Student: The target is an ArsR family transcriptional regulator from Bradyrhizobium: MTSTTIVLFPSMLKALRLVRIHGCMVERRDGLYHLGGNQPACSTAMAGRMIEGGWLVKHGERYHLTEKGWRATGEADSDAGQAR

The starting nanobody, numbered sequentially along its chain, is: QVQLVESGGGLVQPGGRLRLSCAASGFTSSIYLMQWYRQSPGTERELVAAILISSGRTDYGDSVKGRFTISRDNAKTTVYLEMNSLKPEDTATYYCSAVTRTGEYWGRGTQVTVSS

Predicted starting complex, target first:
């Protein structure tokens, strides 16, 4: 048996970092929006790939980072919570 | 039944402080992420703070960095939001949320009012 690995592209990482800032994305007709956003942050297709990769999880119409997603976005943020 | 119960809200003067609590009970799946959001009338809900339960790693909204601290009680799946140097613009209903692998959950909210 073979398994498929989803590669985390820079555009996906950018979207995941925005989920971390805003807490979640909300599904609308034309894509996913961050809370308070006035245009889509990413397509539903991109979010699906991030779910397959294990970085996002969908609960109803909201998308949250998984623990894997938090680790992937946190590689450069060692002091973010502490520095503030 | 699954519950998130916020407490600790109230009326406080500018420059004051409050400590909010969010007690989780009835969960059958492990909570891995807990967050505080806030919402004022006529606005969208915004993230205030987050904590990854397993590691204790935290993150904060820009408007509250340096003034608010999220923490957890390792023994009881309770999270806290310590709010210092409060400003009138911090006035909002504060909501606790919890995320498990199988769902997301929200509390009913607690009101914080910062006014002279």
């Amino acid at each position: 048996m073979t398994s498929t690995t989803i590669v985390l592209f820079p555009s996906m990482l950018k979207a995941l970092r925005l989920v971390r800032i805003h807490g979640c994305m909300v599904e609308r007709r034309d894509g996913l929006y961050h809370l308070g956003g006035n245009q889509p942050a990413c397509s539903t297709a991109m979010a699906g790939r991030m779910i397959e990769g294990g970085w996002l999880v969908k609960h109803g119409e909201r998308y949250h980072l998984t623990e894997k997603g938090w680790r992937a976005t946190g590689e450069a943020d060692s002091d973010a919570g502490q520095a503030r | 039944q699954v519950q998130l119960v916020e407490s600790g809200g109230g009326l406080v003067q500018p420059g004051g402080r409050l400590r909010l609590s969010c007690a989780a009970s009835g969960f059958t799946s492990s909570i891995y992420l807990m967050q505080w959001y806030r919402q004022s009338p006529g606005t969208e809900r915004e993230l205030v703070a987050a904590i990854l339960i397993s590691s204790g790693r935290t993150d904060y909204g820009d408007s509250v960095k340096g003034r608010f601290t999220i923490s957890r009680d390792n023994a009881k799946t309770t999270v806290y939001l310590e709010m210092n140097s409060l400003k009138p613009e911090d006035t909002a209903t504060y909501y606790c949320s919890a995320v498990t692998r199988t769902g997301e959950y929200w509390g009913r909210g607690t009101q914080v009012t910062v006014s002279s």

All structures and binding effects here are predictions, since none of these binders has been made or assayed.

What do p.Arg57Tyr in the binder's CDR2 and p.Gly103Asn in its CDR3 do?

Tutor: They are expected to hurt badly, so the starting nanobody remains the working design. Binder Arg57 forms a salt bridge with target Asp77, though it lies near the like-charged Arg20, while binder Gly103 grazes target His59. Tyrosine cannot keep that bridge, but the variant has no reliable placement, so the cause is uncertain.

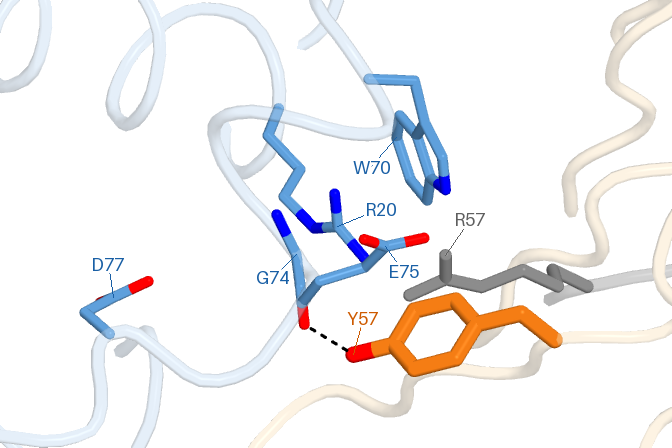
The p.Arg57Tyr site, with the old side chain gray, the new one orange and target residues, including Arg20, Trp70 and Asp77, blue. Each close-up shows one of several predicted models, with close polar atoms joined by dashes; a bond that most other predictions lack is treated as absent in the text.

Student: What about p.Leu52Val in CDR2 with p.Gly103Leu?

Tutor: The calculation strongly disfavors this step. Binder Leu52 rests against Trp70, on a target helix. Valine may be too short to reach it, or leucine may crowd CDR3; no dependable structure emerges to decide.

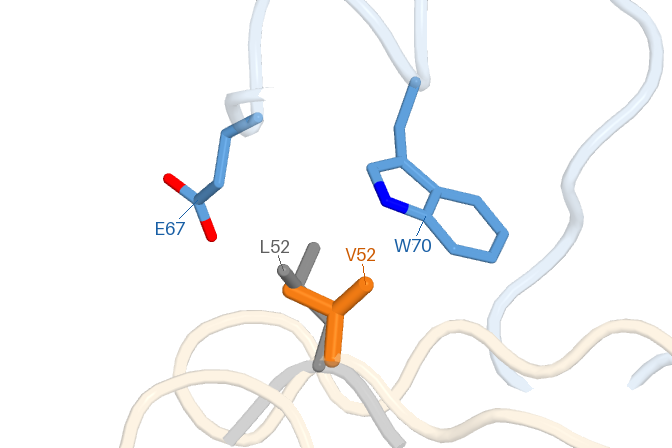
The p.Leu52Val site with target Glu67 and Trp70.

Student: And p.Leu33Phe in CDR1 with p.Glu104Ile in CDR3?

Tutor: These are expected to hurt greatly. Binder Leu33 also meets target Trp70. Binder Glu104 lies against the target's strand residues His59, Arg62 and His64, with a salt bridge to Arg62 and a hydrogen bond to His64. The new contacts are unresolved, but isoleucine's side chain can form neither bond.

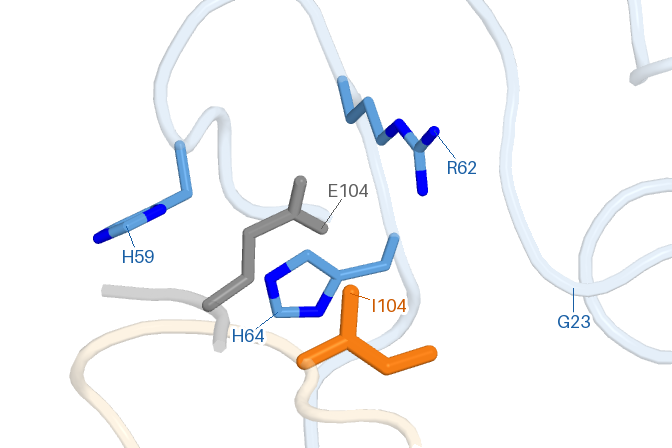
The p.Glu104Ile site with target His59, Arg62 and His64.

Student: How do p.Val99Tyr and p.Glu104Asn, both in CDR3, fare?

Tutor: They are heavily disfavored, with no trustworthy binding arrangement. Binder Val99 sits against target His64, where tyrosine may be too bulky. Asparagine keeps binder position 104 polar but lacks the charge that pairs with target Arg62.

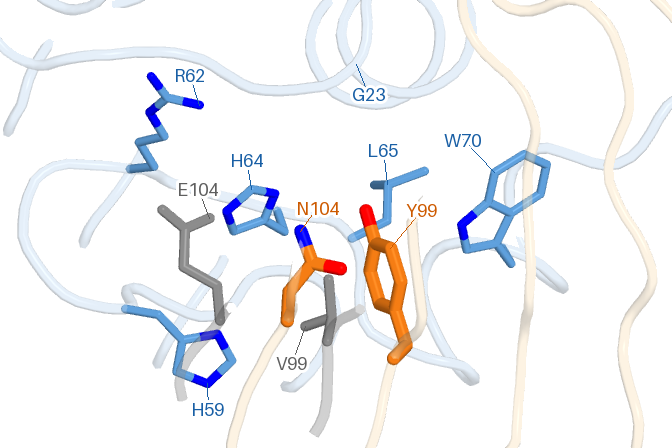
The p.Val99Tyr and p.Glu104Asn sites with target His59, Arg62 and His64.

Student: Suppose p.Ser54Phe in CDR2 comes with p.Glu104Tyr?

Tutor: That is expected to hurt severely. Phenylalanine cannot reproduce binder Ser54's hydrogen bond to target Glu67, and tyrosine cannot form the salt bridge with target Arg62. Where either ring would settle is unclear.

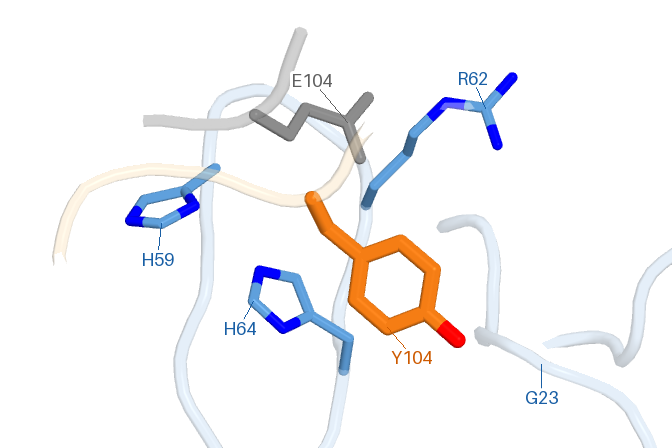
The p.Glu104Tyr site with target His59, Arg62 and His64.

Student: What of p.Arg57Tyr with p.Asp59Leu, both in CDR2?

Tutor: This step is strongly disfavored. Binder Asp59 pairs with target Arg20 and lies against target Trp70. Together the edits remove the charges behind two salt bridges, which may be why no convincing complex emerges.

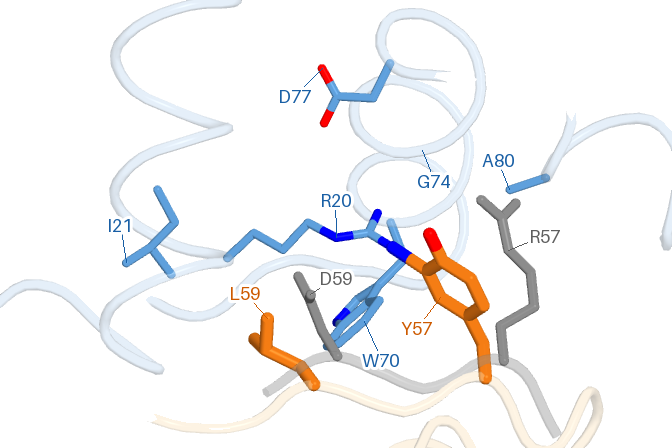
The p.Arg57Tyr and p.Asp59Leu sites with target Arg20, Trp70 and Asp77.

Student: And p.Asp59Asn with p.Arg101Thr in CDR3?

Tutor: They are expected to help, and both enter the working design. Binder Asn59 keeps the contact with target Trp70 and trades the salt bridge for packing against target Arg20 and a hydrogen bond to its backbone. Asparagine is about aspartate's size but can donate hydrogen bonds, which may suit this spot. Binder Thr101, like the arginine before it, only brushes target Val57 and His59. Neither edit can take sole credit.

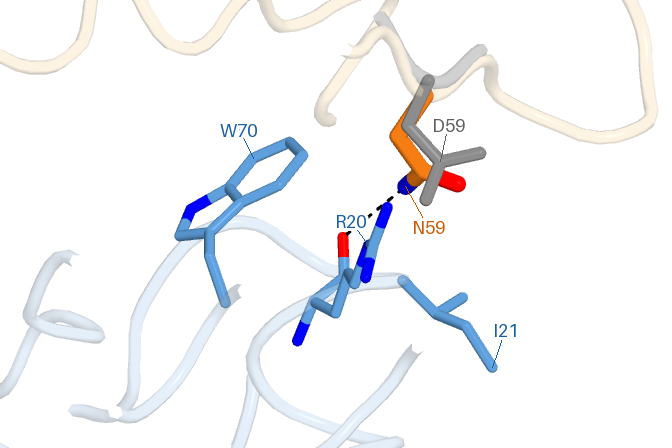
The p.Asp59Asn site with target Arg20, Ile21 and Trp70.

Student: What happens with p.Thr102Ser and p.Glu104His in CDR3?

Tutor: The calculation disfavors them by a wide margin. Binder residue 102 grazes target His59 either way. Binder His104 still lies against target Arg62 and His64, but loses the salt bridge, the hydrogen bond and the packing against His59. This suggests that merely filling the space is insufficient.

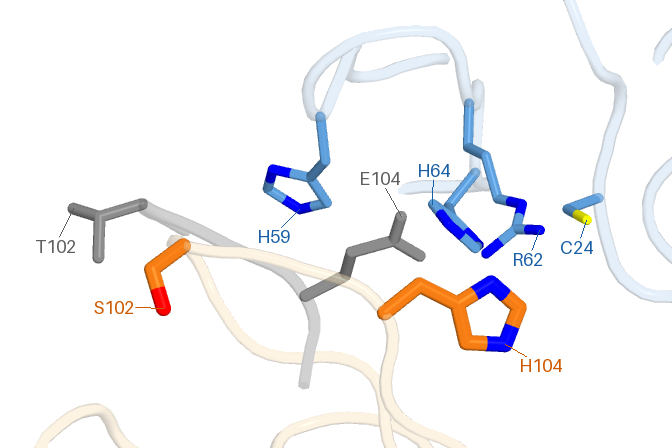
The p.Thr102Ser and p.Glu104His sites with target His59, Arg62 and His64.

Student: How about p.Ser54Asn with p.Gly103Arg?

Tutor: This pair is favored and joins the working design. Binder Arg103 hydrogen-bonds through its backbone to target His59, as binder Thr102 now does too, and binder Tyr32 gains packing against target Leu65. Because the new bonds use the backbone, the benefit may come from how the loop sits rather than from arginine's charge.

There are costs. Binder Asn54 has no stable contact to replace serine's bond to target Glu67, and binder Leu52 and Glu104 lose packing against target Glu67 and His64, respectively. The two edits' contributions cannot be separated.

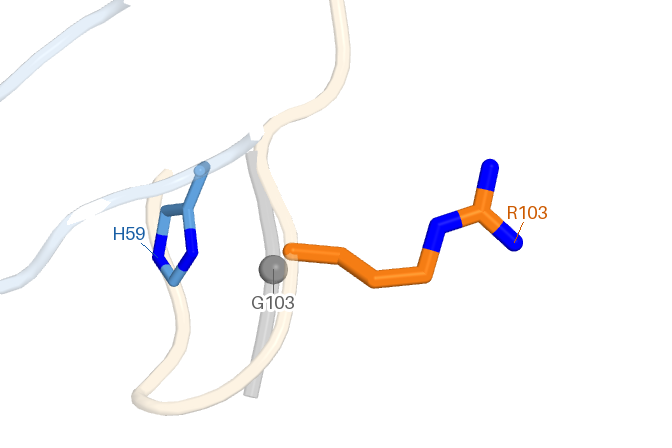
The p.Gly103Arg site with target His59.

Student: What do p.Tyr32Val in CDR1 and p.Arg57Lys do?

Tutor: They are expected to hurt a great deal. Binder Tyr32 hydrogen-bonds to the backbone of target Leu65 and lies along Leu65, Thr66 and Glu67; the small valine holds none of these. Binder Arg57, by now without its salt bridge, sits near target Arg20, whereas lysine just skims target Trp70 and Arg71. The binder's framework Glu44 also loses a hydrogen bond to target Gly36's backbone.

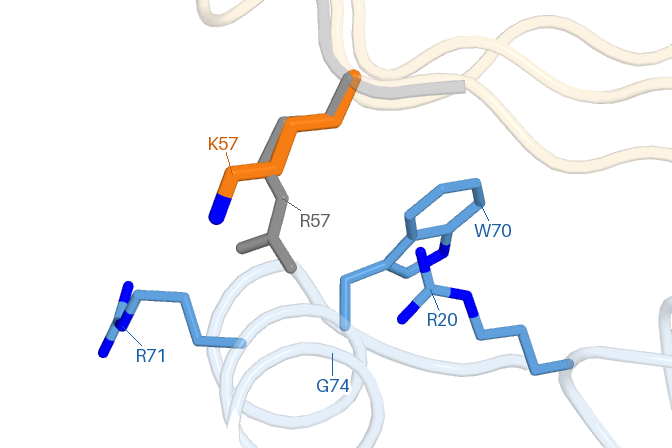
The p.Arg57Lys site with target Arg20, Trp70 and Arg71.

Student: And p.Gln35Asp in CDR1 with p.Leu52Ile?

Tutor: They are sharply disfavored, and the variant cannot be placed reliably. Binder Gln35 hydrogen-bonds to target Gly23's backbone, a role the shorter, charged aspartate may not fill. Isoleucine branches earlier than leucine and might fit target Trp70 less well.

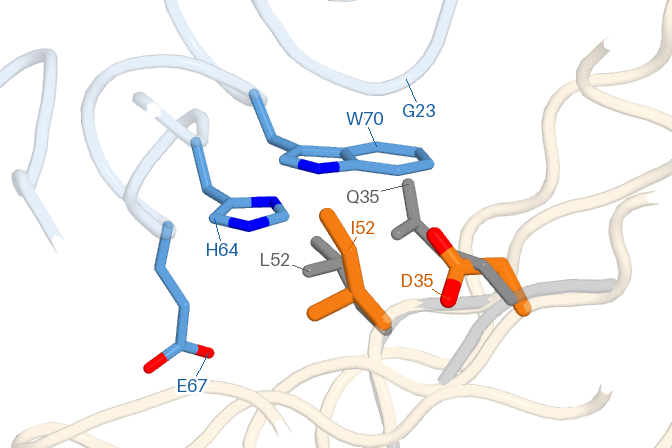
The p.Gln35Asp and p.Leu52Ile variant laid onto the earlier design's pose, with target Gly23 and Trp70.

Student: What about p.Tyr32Phe with p.Leu52Tyr?

Tutor: This step is expected to hurt, though less severely. Lacking the hydroxyl, binder Phe32 loses the bond to target Leu65 and rests against Val57 and Thr66. Binder Tyr52 takes over that bond and touches target Leu65, Thr66, Glu67 and Trp70. Binder Ser55 gains a hydrogen bond to target Glu67, and binder Tyr37 shifts its bond from target Gly23's backbone to Cys24's. However, binder Leu33 and Ala50 both leave target Trp70, which may outweigh the gains.

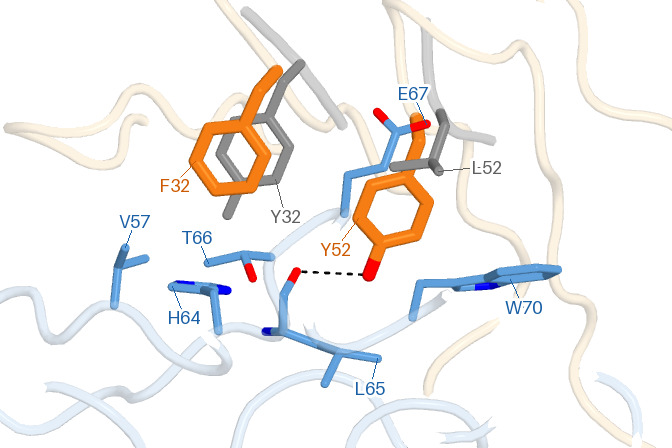
The p.Tyr32Phe and p.Leu52Tyr sites with target Val57, Leu65, Thr66 and Trp70.

Student: How do p.Thr102Ser and p.Arg103His compare?

Tutor: They come out roughly neutral, and the working design stays as it is. Binder Ser102 keeps the backbone bond to target His59, while binder His103 loses its own and only grazes that residue. The bond from position 103 may therefore be dispensable.

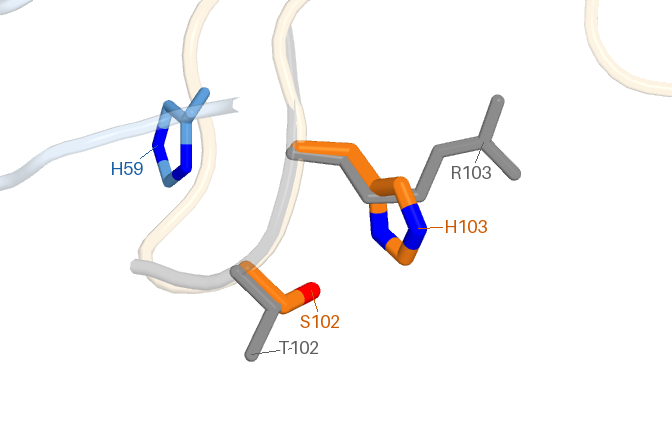
The p.Thr102Ser and p.Arg103His sites with target His59.

Student: Suppose the edits are p.Leu33Lys and p.Asn59Tyr?

Tutor: The calculation strongly disfavors them and gives no dependable complex. Lysine would put a charge where leucine meets target Trp70, and tyrosine may be too large for asparagine's place against target Arg20 and Trp70.

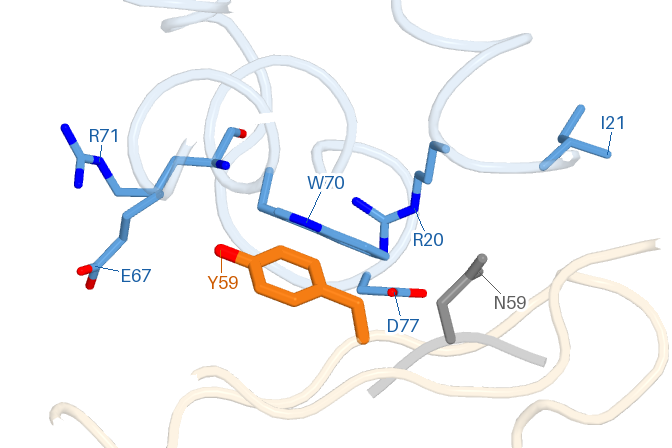
The p.Asn59Tyr site with target Arg20, Ile21 and Trp70.

Student: And p.Ala50Val with p.Asn59Gln, both in CDR2?

Tutor: They are expected to hurt considerably. Both original residues touch target Trp70, and both replacements are larger. Crowding, or a misplaced amide near target Arg20's backbone, is plausible, although the new geometry is uncertain.

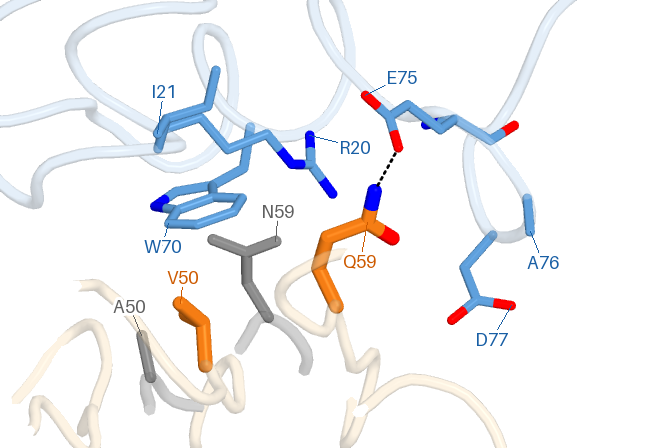
The p.Ala50Val and p.Asn59Gln sites with target Arg20, Ile21 and Trp70.

Student: What of p.Leu33Ala with p.Arg103Lys?

Tutor: This pair is heavily disfavored, with no reliable placement. Alanine may fall short of target Trp70, which leucine reaches. Lysine could in principle keep the backbone bond to target His59, but its share of the effect is unknown.

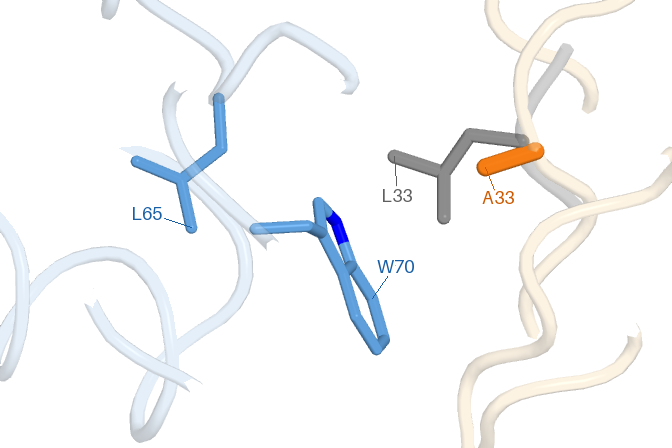
The p.Leu33Ala site laid onto the earlier design's pose, with target Leu65 and Trp70.

Student: How about p.Tyr32Phe with p.Leu33His?

Tutor: These are expected to hurt badly. Binder His33 stays against target Trp70 and adds a hydrogen bond to target Leu65's backbone, but binder Phe32 has no lasting contact. The new bond apparently cannot replace tyrosine's combined bonding and packing.

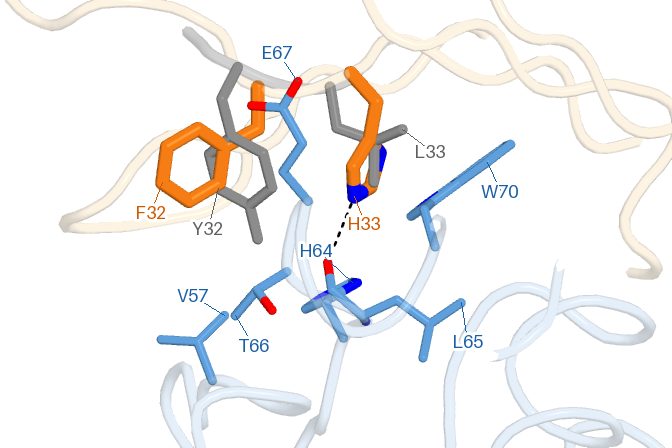
The p.Tyr32Phe and p.Leu33His sites with target Leu65, Thr66, Glu67 and Trp70.

Student: And p.Leu52Met with p.Thr101Trp?

Tutor: The calculation disfavors them strongly. Binder Met52 keeps target Trp70 and adds Glu67, which binder Tyr32 stops touching. Binder Trp101, like threonine, only skims target Val57 and His59. These small shifts do not explain so large an effect.

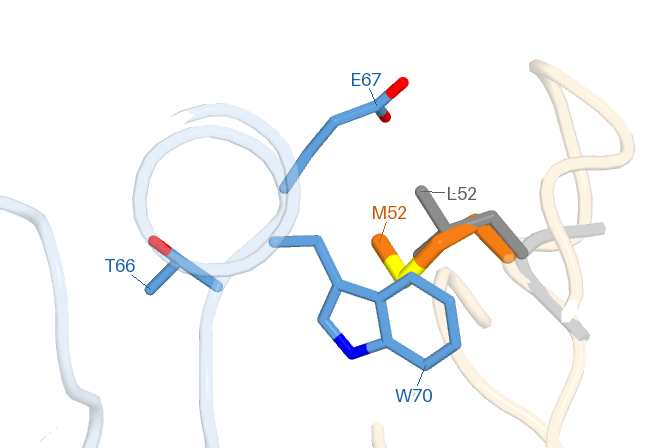
The p.Leu52Met site with target Thr66, Glu67 and Trp70.

Student: Which design comes out best overall?

Tutor: The working design with p.Ser54Asn, p.Asp59Asn, p.Arg101Thr and p.Gly103Arg. It is favored over the start, and its interface is predicted with moderate confidence. Its sequence is: QVQLVESGGGLVQPGGRLRLSCAASGFTSSIYLMQWYRQSPGTERELVAAILINSGRTNYGDSVKGRFTISRDNAKTTVYLEMNSLKPEDTATYYCSAVTTTREYWGRGTQVTVSS

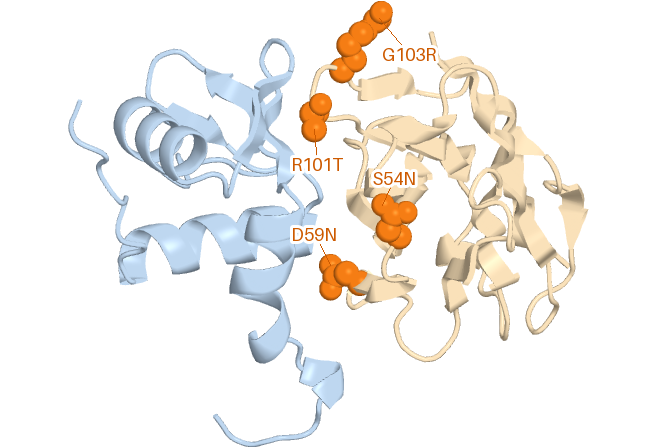
The whole final complex, with the target pale blue, the binder pale orange and side chains that differ from the start as orange spheres.

Student: What does this target want from a binder?

Tutor: Since the edits come in pairs, preferences at single positions are inferences. Around target Trp70, the predictions favor the binder's nonpolar Leu33, Ala50 and Leu52, plus a compact Asn59 that bonds to target Arg20's backbone. They also favor side chains that reach other backbone groups: binder Tyr32 to target Leu65, binder Gln35 and Tyr37 to target Gly23, and binder Glu44 to target Gly36.

Along the target's strands, they favor a negatively charged binder Glu104 facing Arg62 and His64, a modest binder Val99 against His64, and a CDR3 backbone bonded to target His59, with some side-chain freedom at binder positions 102 and 103. They disfavor steps that remove binder Glu104's charge, replace binder Tyr32, or enlarge, shrink or reshape the binder residues around target Trp70.